Researcher: How does a minibinder grip a surface where nonpolar patches lie among serines, amides and exposed backbone? It has to cover the former while replacing the hydrogen bonds that the latter make with water. The target is a cytochrome c domain-containing protein from Vibrio.

Target sequence: MNKITPILILATSLAYASISHATPLDSAKQNYQSLCSSCHGKLGHGDGIAANGLKETPSNIYQELNSWFETEAELIDVVLNGNEEMPAWGSVLDQQQVKEIFAYIEHINQDK

Starting binder: MLLKTVIFRNKSLIVVIQLFKDGDGYVVVHRQKEPSEEDAKYINEEAFLAYAEENEEFEVSPKLFKTLKDAELVYNFLASIFRKYFEKQQ

Structure prediction before any mutation:
């Protein structure tokens, strides 16, 4: 009758709670991709596909992490508390998870 | 169990955002790809969702949440930014 049900149930493979079994870097990658990359881009450069719909250009996170005048603590606070069109992520991420996301961004930019 | 979904598509991009209830928790799924000729064959939304869920060409980014409130926050945010994106494209 309803032919779509088998594949919708296979989408429960997305309950890959196995995400929760990943290494810290894999968990950080998952969080970055699901929450951040649409706006900040695959490498954290502020060039995500959705950026064109925003009033303000998303920040280049990689550049900010390597900036002389911005501390990691300040950047973590911005992520947790939000800024302009970026929501306050503090209800879904804690400080350690944000630190791990920043480490992921540094990691994926090392071969540049 | 699928609670919400939205599909955005144009000649340059396809985005599907879904919210599921899964056991004691909730999952928000963001699916994305550049269009192909095969995608155009699926005009009906129900058929398209089934196709999209099977198609390995989609980049898929799931995230699990303990509460519906947090899952809806993320779902609504993603839907909002892509609605703005697609509205500016045409």
């Amino acid at each position: 009758m309803n032919k779509i049900t088998p594949i919708l149930i296979l989408a429960t493979s997305l309950a890959y709670a196995s995400i929760s079994h990943a290494t810290p870097l894999d968990s950080a990658k998952q969080n970055y991709q699901s929450l951040c990359s649409s706006c900040h881009g695959k490498l954290g450069h502020g060039d995500g596909i959705a950026a064109n719909g925003l009033k303000e250009t998303p920040s280049n996170i990689y550049q900010e992490l390597n900036s002389w005048f911005e501390t990691e603590a300040e950047l973590i606070d911005v992520v947790l508390n939000g800024n302009e069109e970026m929501p306050a992520w503090g209800s879904v991420l804690d400080q350690q998870q944000v630190k791990e996301i920043f480490a992921y961004i540094e990691h994926i930019n090392q071969d540049k | 169990m699928l609670l919400k979904t939205v599909i955005f598509r144009n000649k340059s991009l396809i985005v599907v955002i879904q919210l599921f209830k899964d056991g004691d928790g909730y999952v928000v799924v963001h699916r994305q790809k550049e269009p192909s000729e095969e995608d155009a064959k699926y005009i009906n939304e129900e058929a398209f969702l089934a196709y999209a869920e099977e198609n390995e060409e989609f980049e898929v980014s799931p995230k699990l949440f303990k509460t519906l409130k947090d899952a809806e926050l993320v779902y609504n945010f993603l839907a909002s930014i892509f609605r703005k994106y697609f509205e500016k494209q045409q």

Modeller: Every structure and every verdict on binding here is computed, not measured. The binder's third helix lays V74 against target L35, F77 against target P87 and W89, and F82 and Y85 against target I49 and A50. Its fourth strand meets the target's polar Q30, N31, Q33 and S34.

Researcher: What does R31F+P62R+K63S do to the binder?

Modeller: It gives a predicted loss. On the fourth strand, K63 hydrogen-bonds to target N31 and rests against L35, whereas serine bonds to target S34 instead. Position 62 keeps its backbone bond to target Q30, and 31 makes no lasting contact. Losing lysine's reach may be the cost, though the mutations are not separated.

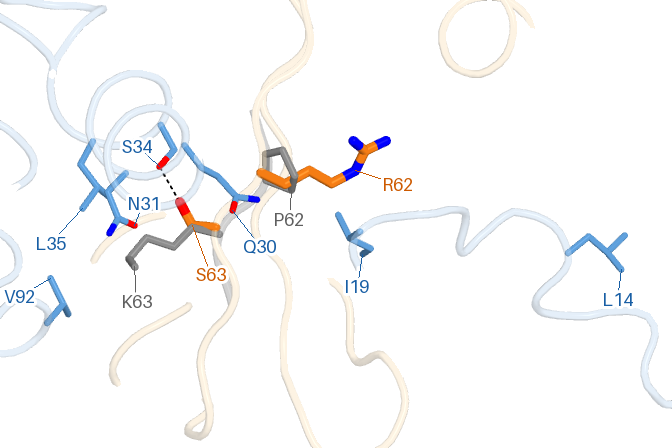
K63S and P62R near target Q30, N31, S34 and L35, with old side chains gray, new ones orange and target residues blue. The close-ups each come from a single predicted structure, whose polar contacts are dashed; the text goes by what most predictions agree on, which may be fewer bonds.

Researcher: And E53Y+F77V+L78N?

Modeller: This mutant is expected to be a much weaker binder, with no reliable placement on the target. Originally F77 covers target P87 and W89, L78 grazes target S34 and S38, and E53, on the second helix, has no stable partner. Valine probably cannot replace a broad aromatic face against those rings.

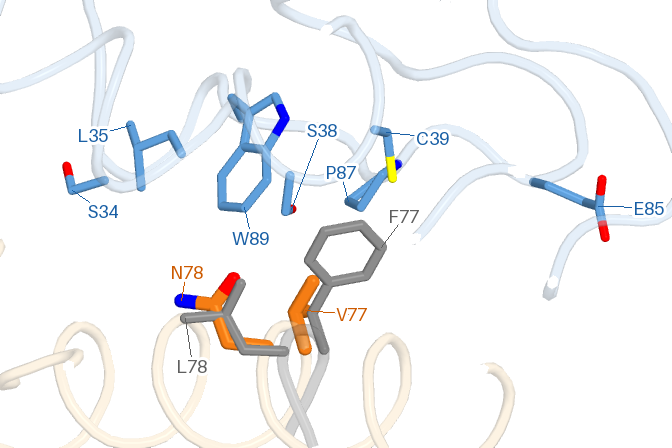
F77V and L78N beside target S34, S38, P87 and W89.

Researcher: What about E54K+F77L+K84R?

Modeller: A large predicted loss, again too uncertain in placement to read new contacts. Binder E54 has no lasting contact to lose, but the F77 ring goes, as does the lysine that pairs with target E85. Keeping hydrophobicity at 77 and charge at 84 is apparently not enough here, so shape may matter.

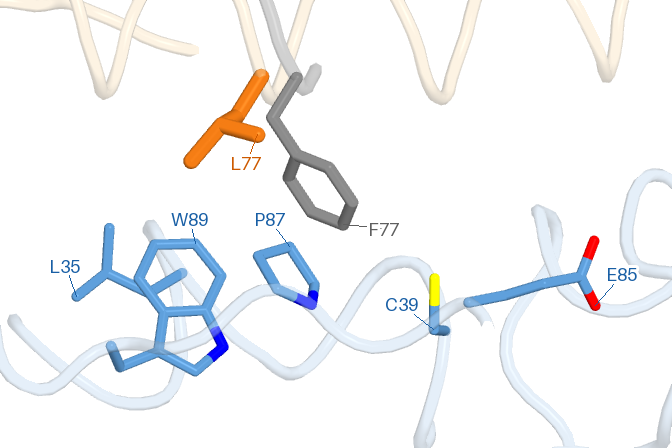
F77L beside target L35, P87 and W89.

Researcher: How does L13M+F82L fare?

Modeller: It is predicted to diminish binding sharply, so the starting design remains the running best. L13, on the second strand, and F82 both lean on target I49, and F82 also covers target S38 and A50. No dependable complex emerges, perhaps because both sides of that packing change together.

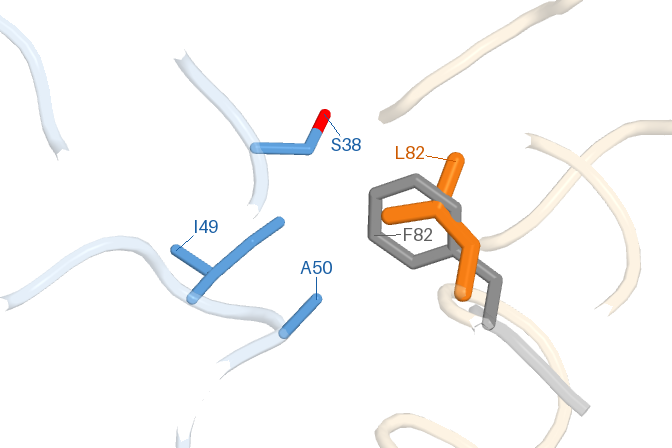
F82L facing target S38, I49 and A50.

Researcher: What comes of E53Q+S61A+L78K?

Modeller: A predicted gain, and all three mutations carry forward. Where L78 only skims the surface, lysine donates a hydrogen bond to the backbone of target S34, plausibly a better match for this polar spot. A61 still touches target S34 but loses serine's contact with Q33, and binder Q53 merely brushes target P6.

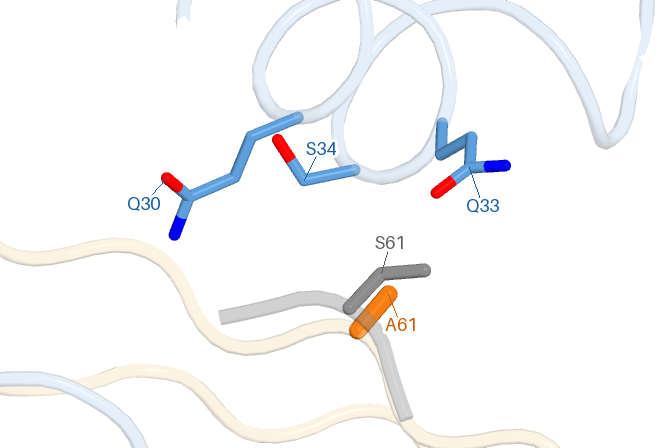
S61A near target Q30, Q33 and S34.

Researcher: And M1Y+Y85W on that background?

Modeller: The predicted loss is large. Tryptophan keeps tyrosine's contacts with target I49 and N52, adding A50 and a bond to the I49 backbone. Elsewhere, however, binder D70, I81 and K84 let go of target S91, A50 and G53, respectively. Position 1 stays out of the interface, so the bigger ring may be unsettling the helix.

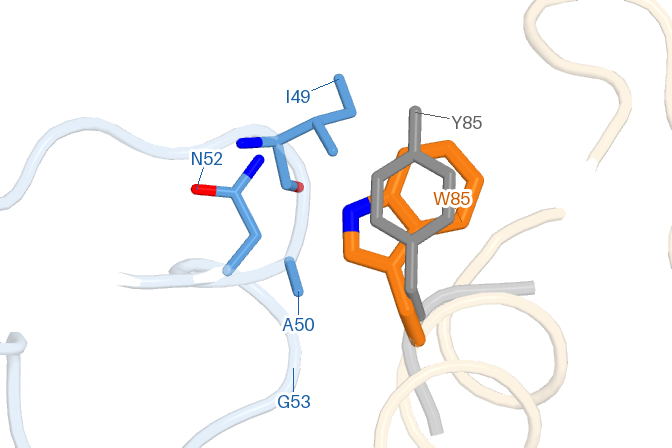
Y85W among target I49, A50, N52 and G53.

Researcher: What does M1L+F20M+I81V give?

Modeller: It is expected to be a weaker binder. On the third helix, valine retains isoleucine's contact with target A50 and adds L54, while strand positions 1 and 20 have no stable target partner before or after. The contacts do not explain this result.

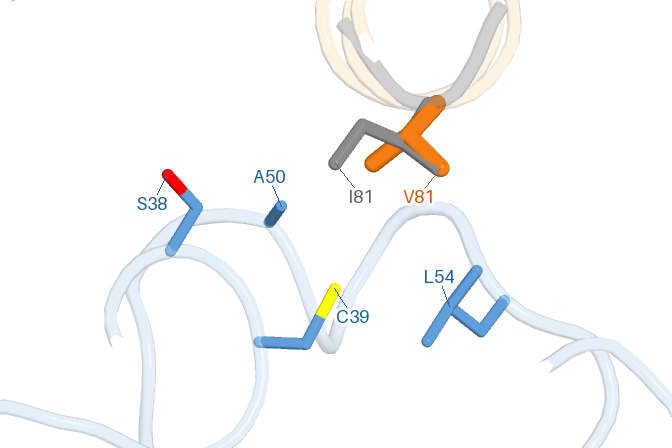
I81V near target A50 and L54.

Researcher: How about L64E+F82W?

Modeller: The pair is predicted to boost binding and becomes the running best. W82 covers the same target S38, I49 and A50 as phenylalanine, although binder I81 leaves A50. The broader indole may fill this patch more fully, but E64 could contribute even without a persistent contact.

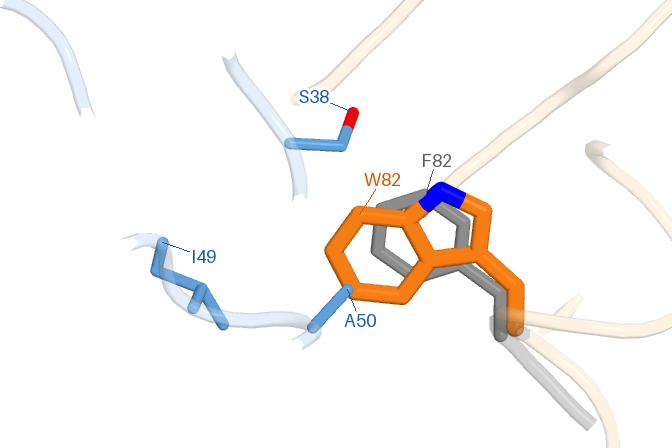
F82W facing target S38, I49 and A50.

Researcher: And L13V+E59G+Y85T?

Modeller: Predicted binding falls steeply. V13 still meets target I49, but glycine removes E59's light touch on target K42 and may loosen the fourth strand. T85 bonds to the backbone of target A50 and G53 while giving up tyrosine's contact with N52, and binder K84 loses its salt bridge. The added hydrogen bonds apparently do not compensate.

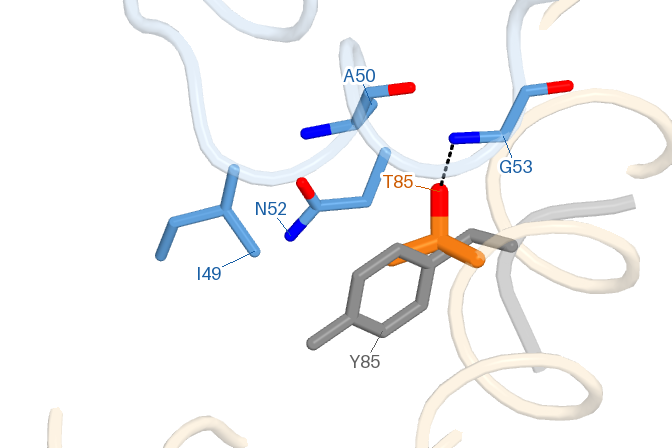
Y85T among target I49, A50, N52 and G53.

Researcher: What happens with S36N+P62A+Q89M?

Modeller: There is a predicted gain, and the running best takes all three. At the end of the third helix, methionine settles against target N52, which glutamine only grazes. A62 preserves the backbone bond to target Q30, and its neighbour A61 regains target Q33. Loop position 36 stays uninvolved. Better packing at either spot could be responsible.

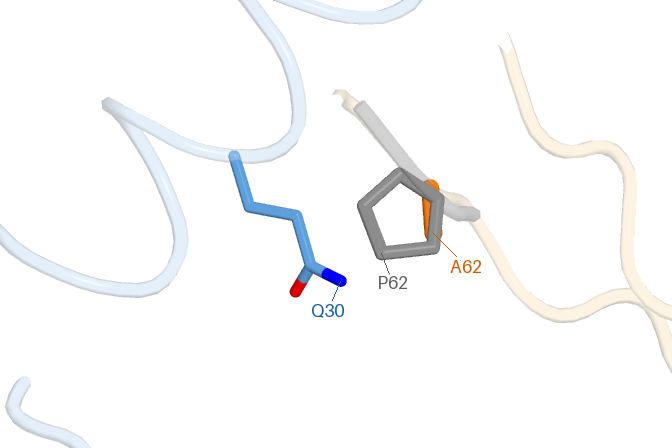
P62A next to target Q30.

Researcher: What about E59Q+F65L?

Modeller: Predicted binding is essentially unchanged, and neither mutation is kept. The salt bridge from E59 to target K42 disappears, while L65, on the same strand, sits more fully against target V92 than phenylalanine does. Binder D70 also gains a bond to target S91. These changes may cancel.

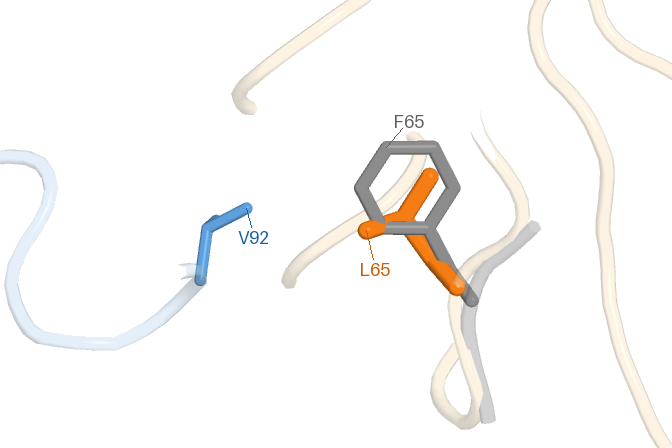
F65L next to target V92.

Researcher: And K63L+D70G+F77H?

Modeller: This is expected to be a far weaker binder. L63 lies against target Q30, S34 and L35 but cannot make lysine's hydrogen bond to N31. Glycine nearly abandons D70's contact with target V92 and may destabilize the third helix. H77 still meets target P87 and W89, though with a smaller, more polar ring that may suit them less.

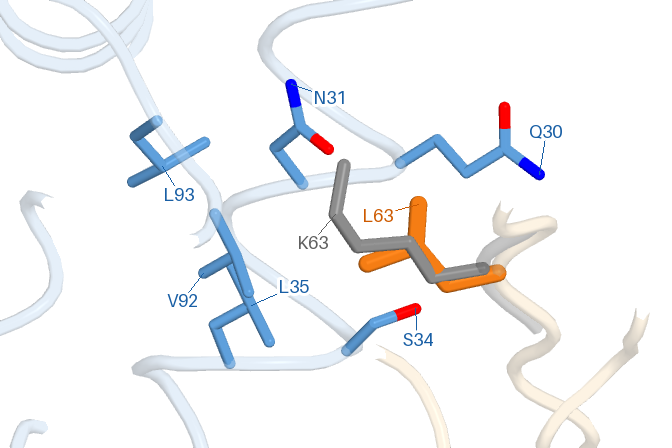
K63L near target Q30, N31, S34 and L35.

Researcher: How does V60H+W82F+M89Q compare?

Modeller: It is predicted to diminish binding. The binder shifts, with F82 covering the same target residues as tryptophan, Q89 losing methionine's hold on target N52, and position 60 still unengaged. Since this undoes two retained mutations, it suggests that W82, M89 or both are useful, without distinguishing them.

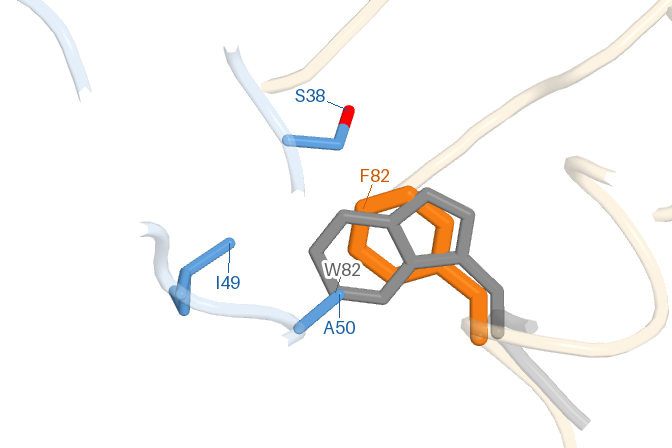
W82F facing target S38, I49 and A50.

Researcher: What does L13N+D70H+L73F do?

Modeller: The prediction comes out about level, so the running best stands. In a shifted complex, F73 on the third helix rests on target P87, W89 and V92, where leucine only skims W89 and S91. H70 keeps the contact with target V92, but N13 largely loses leucine's contact with target I49. Packing gained on one patch may offset packing lost on the other.

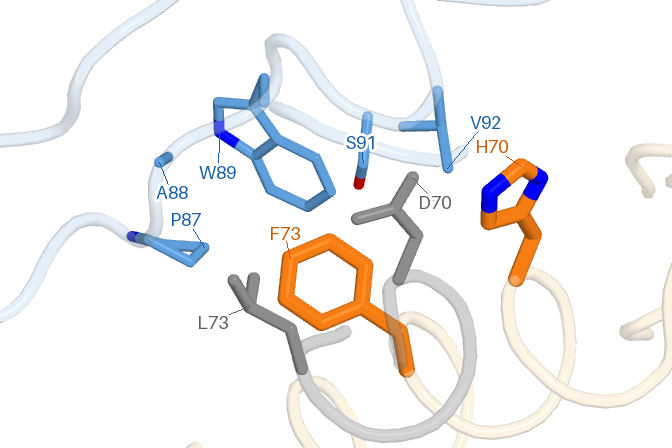
L73F and D70H beside target P87, W89, S91 and V92.

Researcher: And A62F+F77M+Y85W?

Modeller: That brings a predicted loss. F62 touches target Q30 without the former backbone bond, and M77 keeps target W89 but trades P87 for V92. W85 leaves target I49 and N52 for G53 and a bond to the A50 backbone. The binder moves, gaining bonds to target S38 while its K63 and V74 leave target L35 and its W82 leaves target I49. Uncovering those nonpolar residues is a plausible cost.

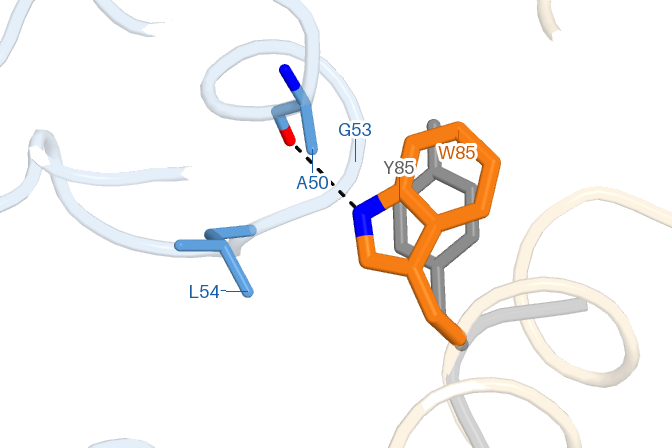
Y85W near target A50, G53 and L54, with the old binder laid onto the new pose.

Researcher: What comes of I43M+K63L+D70G?

Modeller: A weaker binder is expected. L63 touches target S34 and L35 but forfeits the bond to N31, G70 loses target V92, and loop position 43 has no regular contact either way. The drop is milder than with K63L+D70G+F77H, hinting that histidine at 77 does additional harm, although I43M also differs.

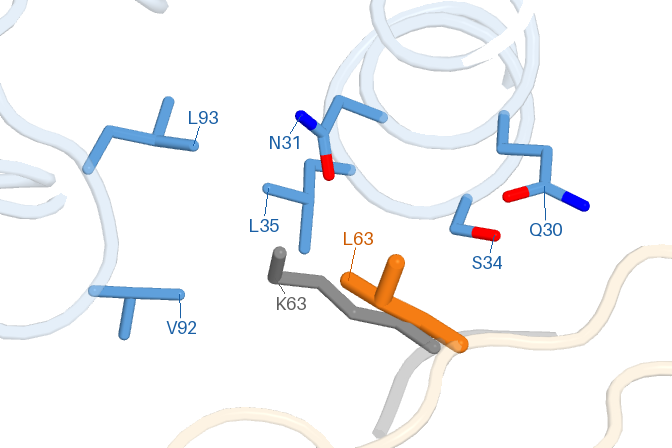
K63L near target N31, S34, L35 and V92.

Researcher: How about Q32A+A61Q+K88L?

Modeller: It is predicted to diminish binding greatly. On the third helix, leucine touches target G53 but cannot replace lysine's hydrogen bond to the N52 backbone. Q61 keeps target Q33 and loses S34, while A32, on the third strand, gives up a faint contact with target I49. The missing donor and the extra bulk at 61 are both plausible causes.

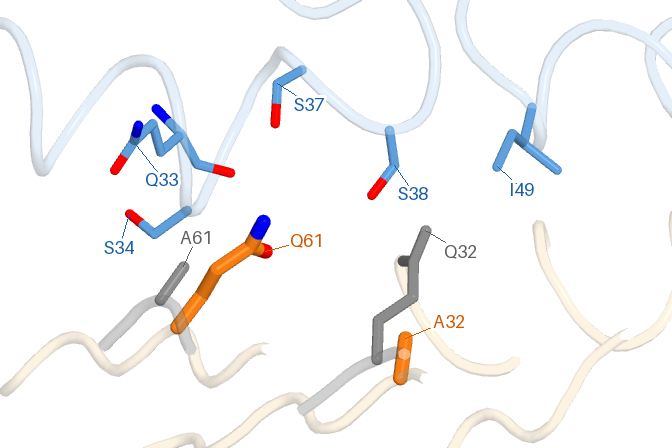
A61Q and Q32A near target Q33, S34 and I49.

Researcher: Which design is best overall?

Modeller: The one combining E53Q+S61A+L78K, L64E+F82W and S36N+P62A+Q89M. It is expected to be a much stronger binder than the start, and its interface is modelled with confidence.

Final binder: MLLKTVIFRNKSLIVVIQLFKDGDGYVVVHRQKEPNEEDAKYINEEAFLAYAQENEEFEVAAKEFKTLKDAELVYNFKASIWRKYFEKMQ

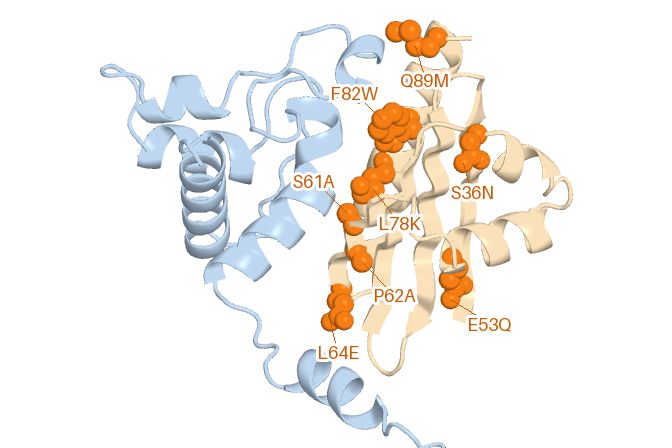
The whole final complex, with the target pale blue, the binder pale orange and side chains that differ from the start as orange spheres.

Researcher: So what does this target want from a binder?

Modeller: The mutations come in groups, so individual preferences are inferences. The predictions favor an aromatic helix face: phenylalanine at 77 against target P87 and W89, and tryptophan at 82 and tyrosine at 85 over target I49 and A50. Nonpolar L13, V74 and M89 extend that cover to target I49, L35 and N52, respectively.

Around it, they favor long lysines reaching polar partners: 63 to target N31, 78 and 88 to the backbone of target S34 and N52, and 84 to target E85. Small alanines suit strand positions 61 and 62, while the salt bridge from binder E59 appears replaceable.

They disfavor mutants that replace F77 or Y85, shrink 82, put glycine at 59 or 70, or exchange the lysine at 63 or 88 for leucine. A new local contact seems worth little when it pulls the rest of the binder off its partners.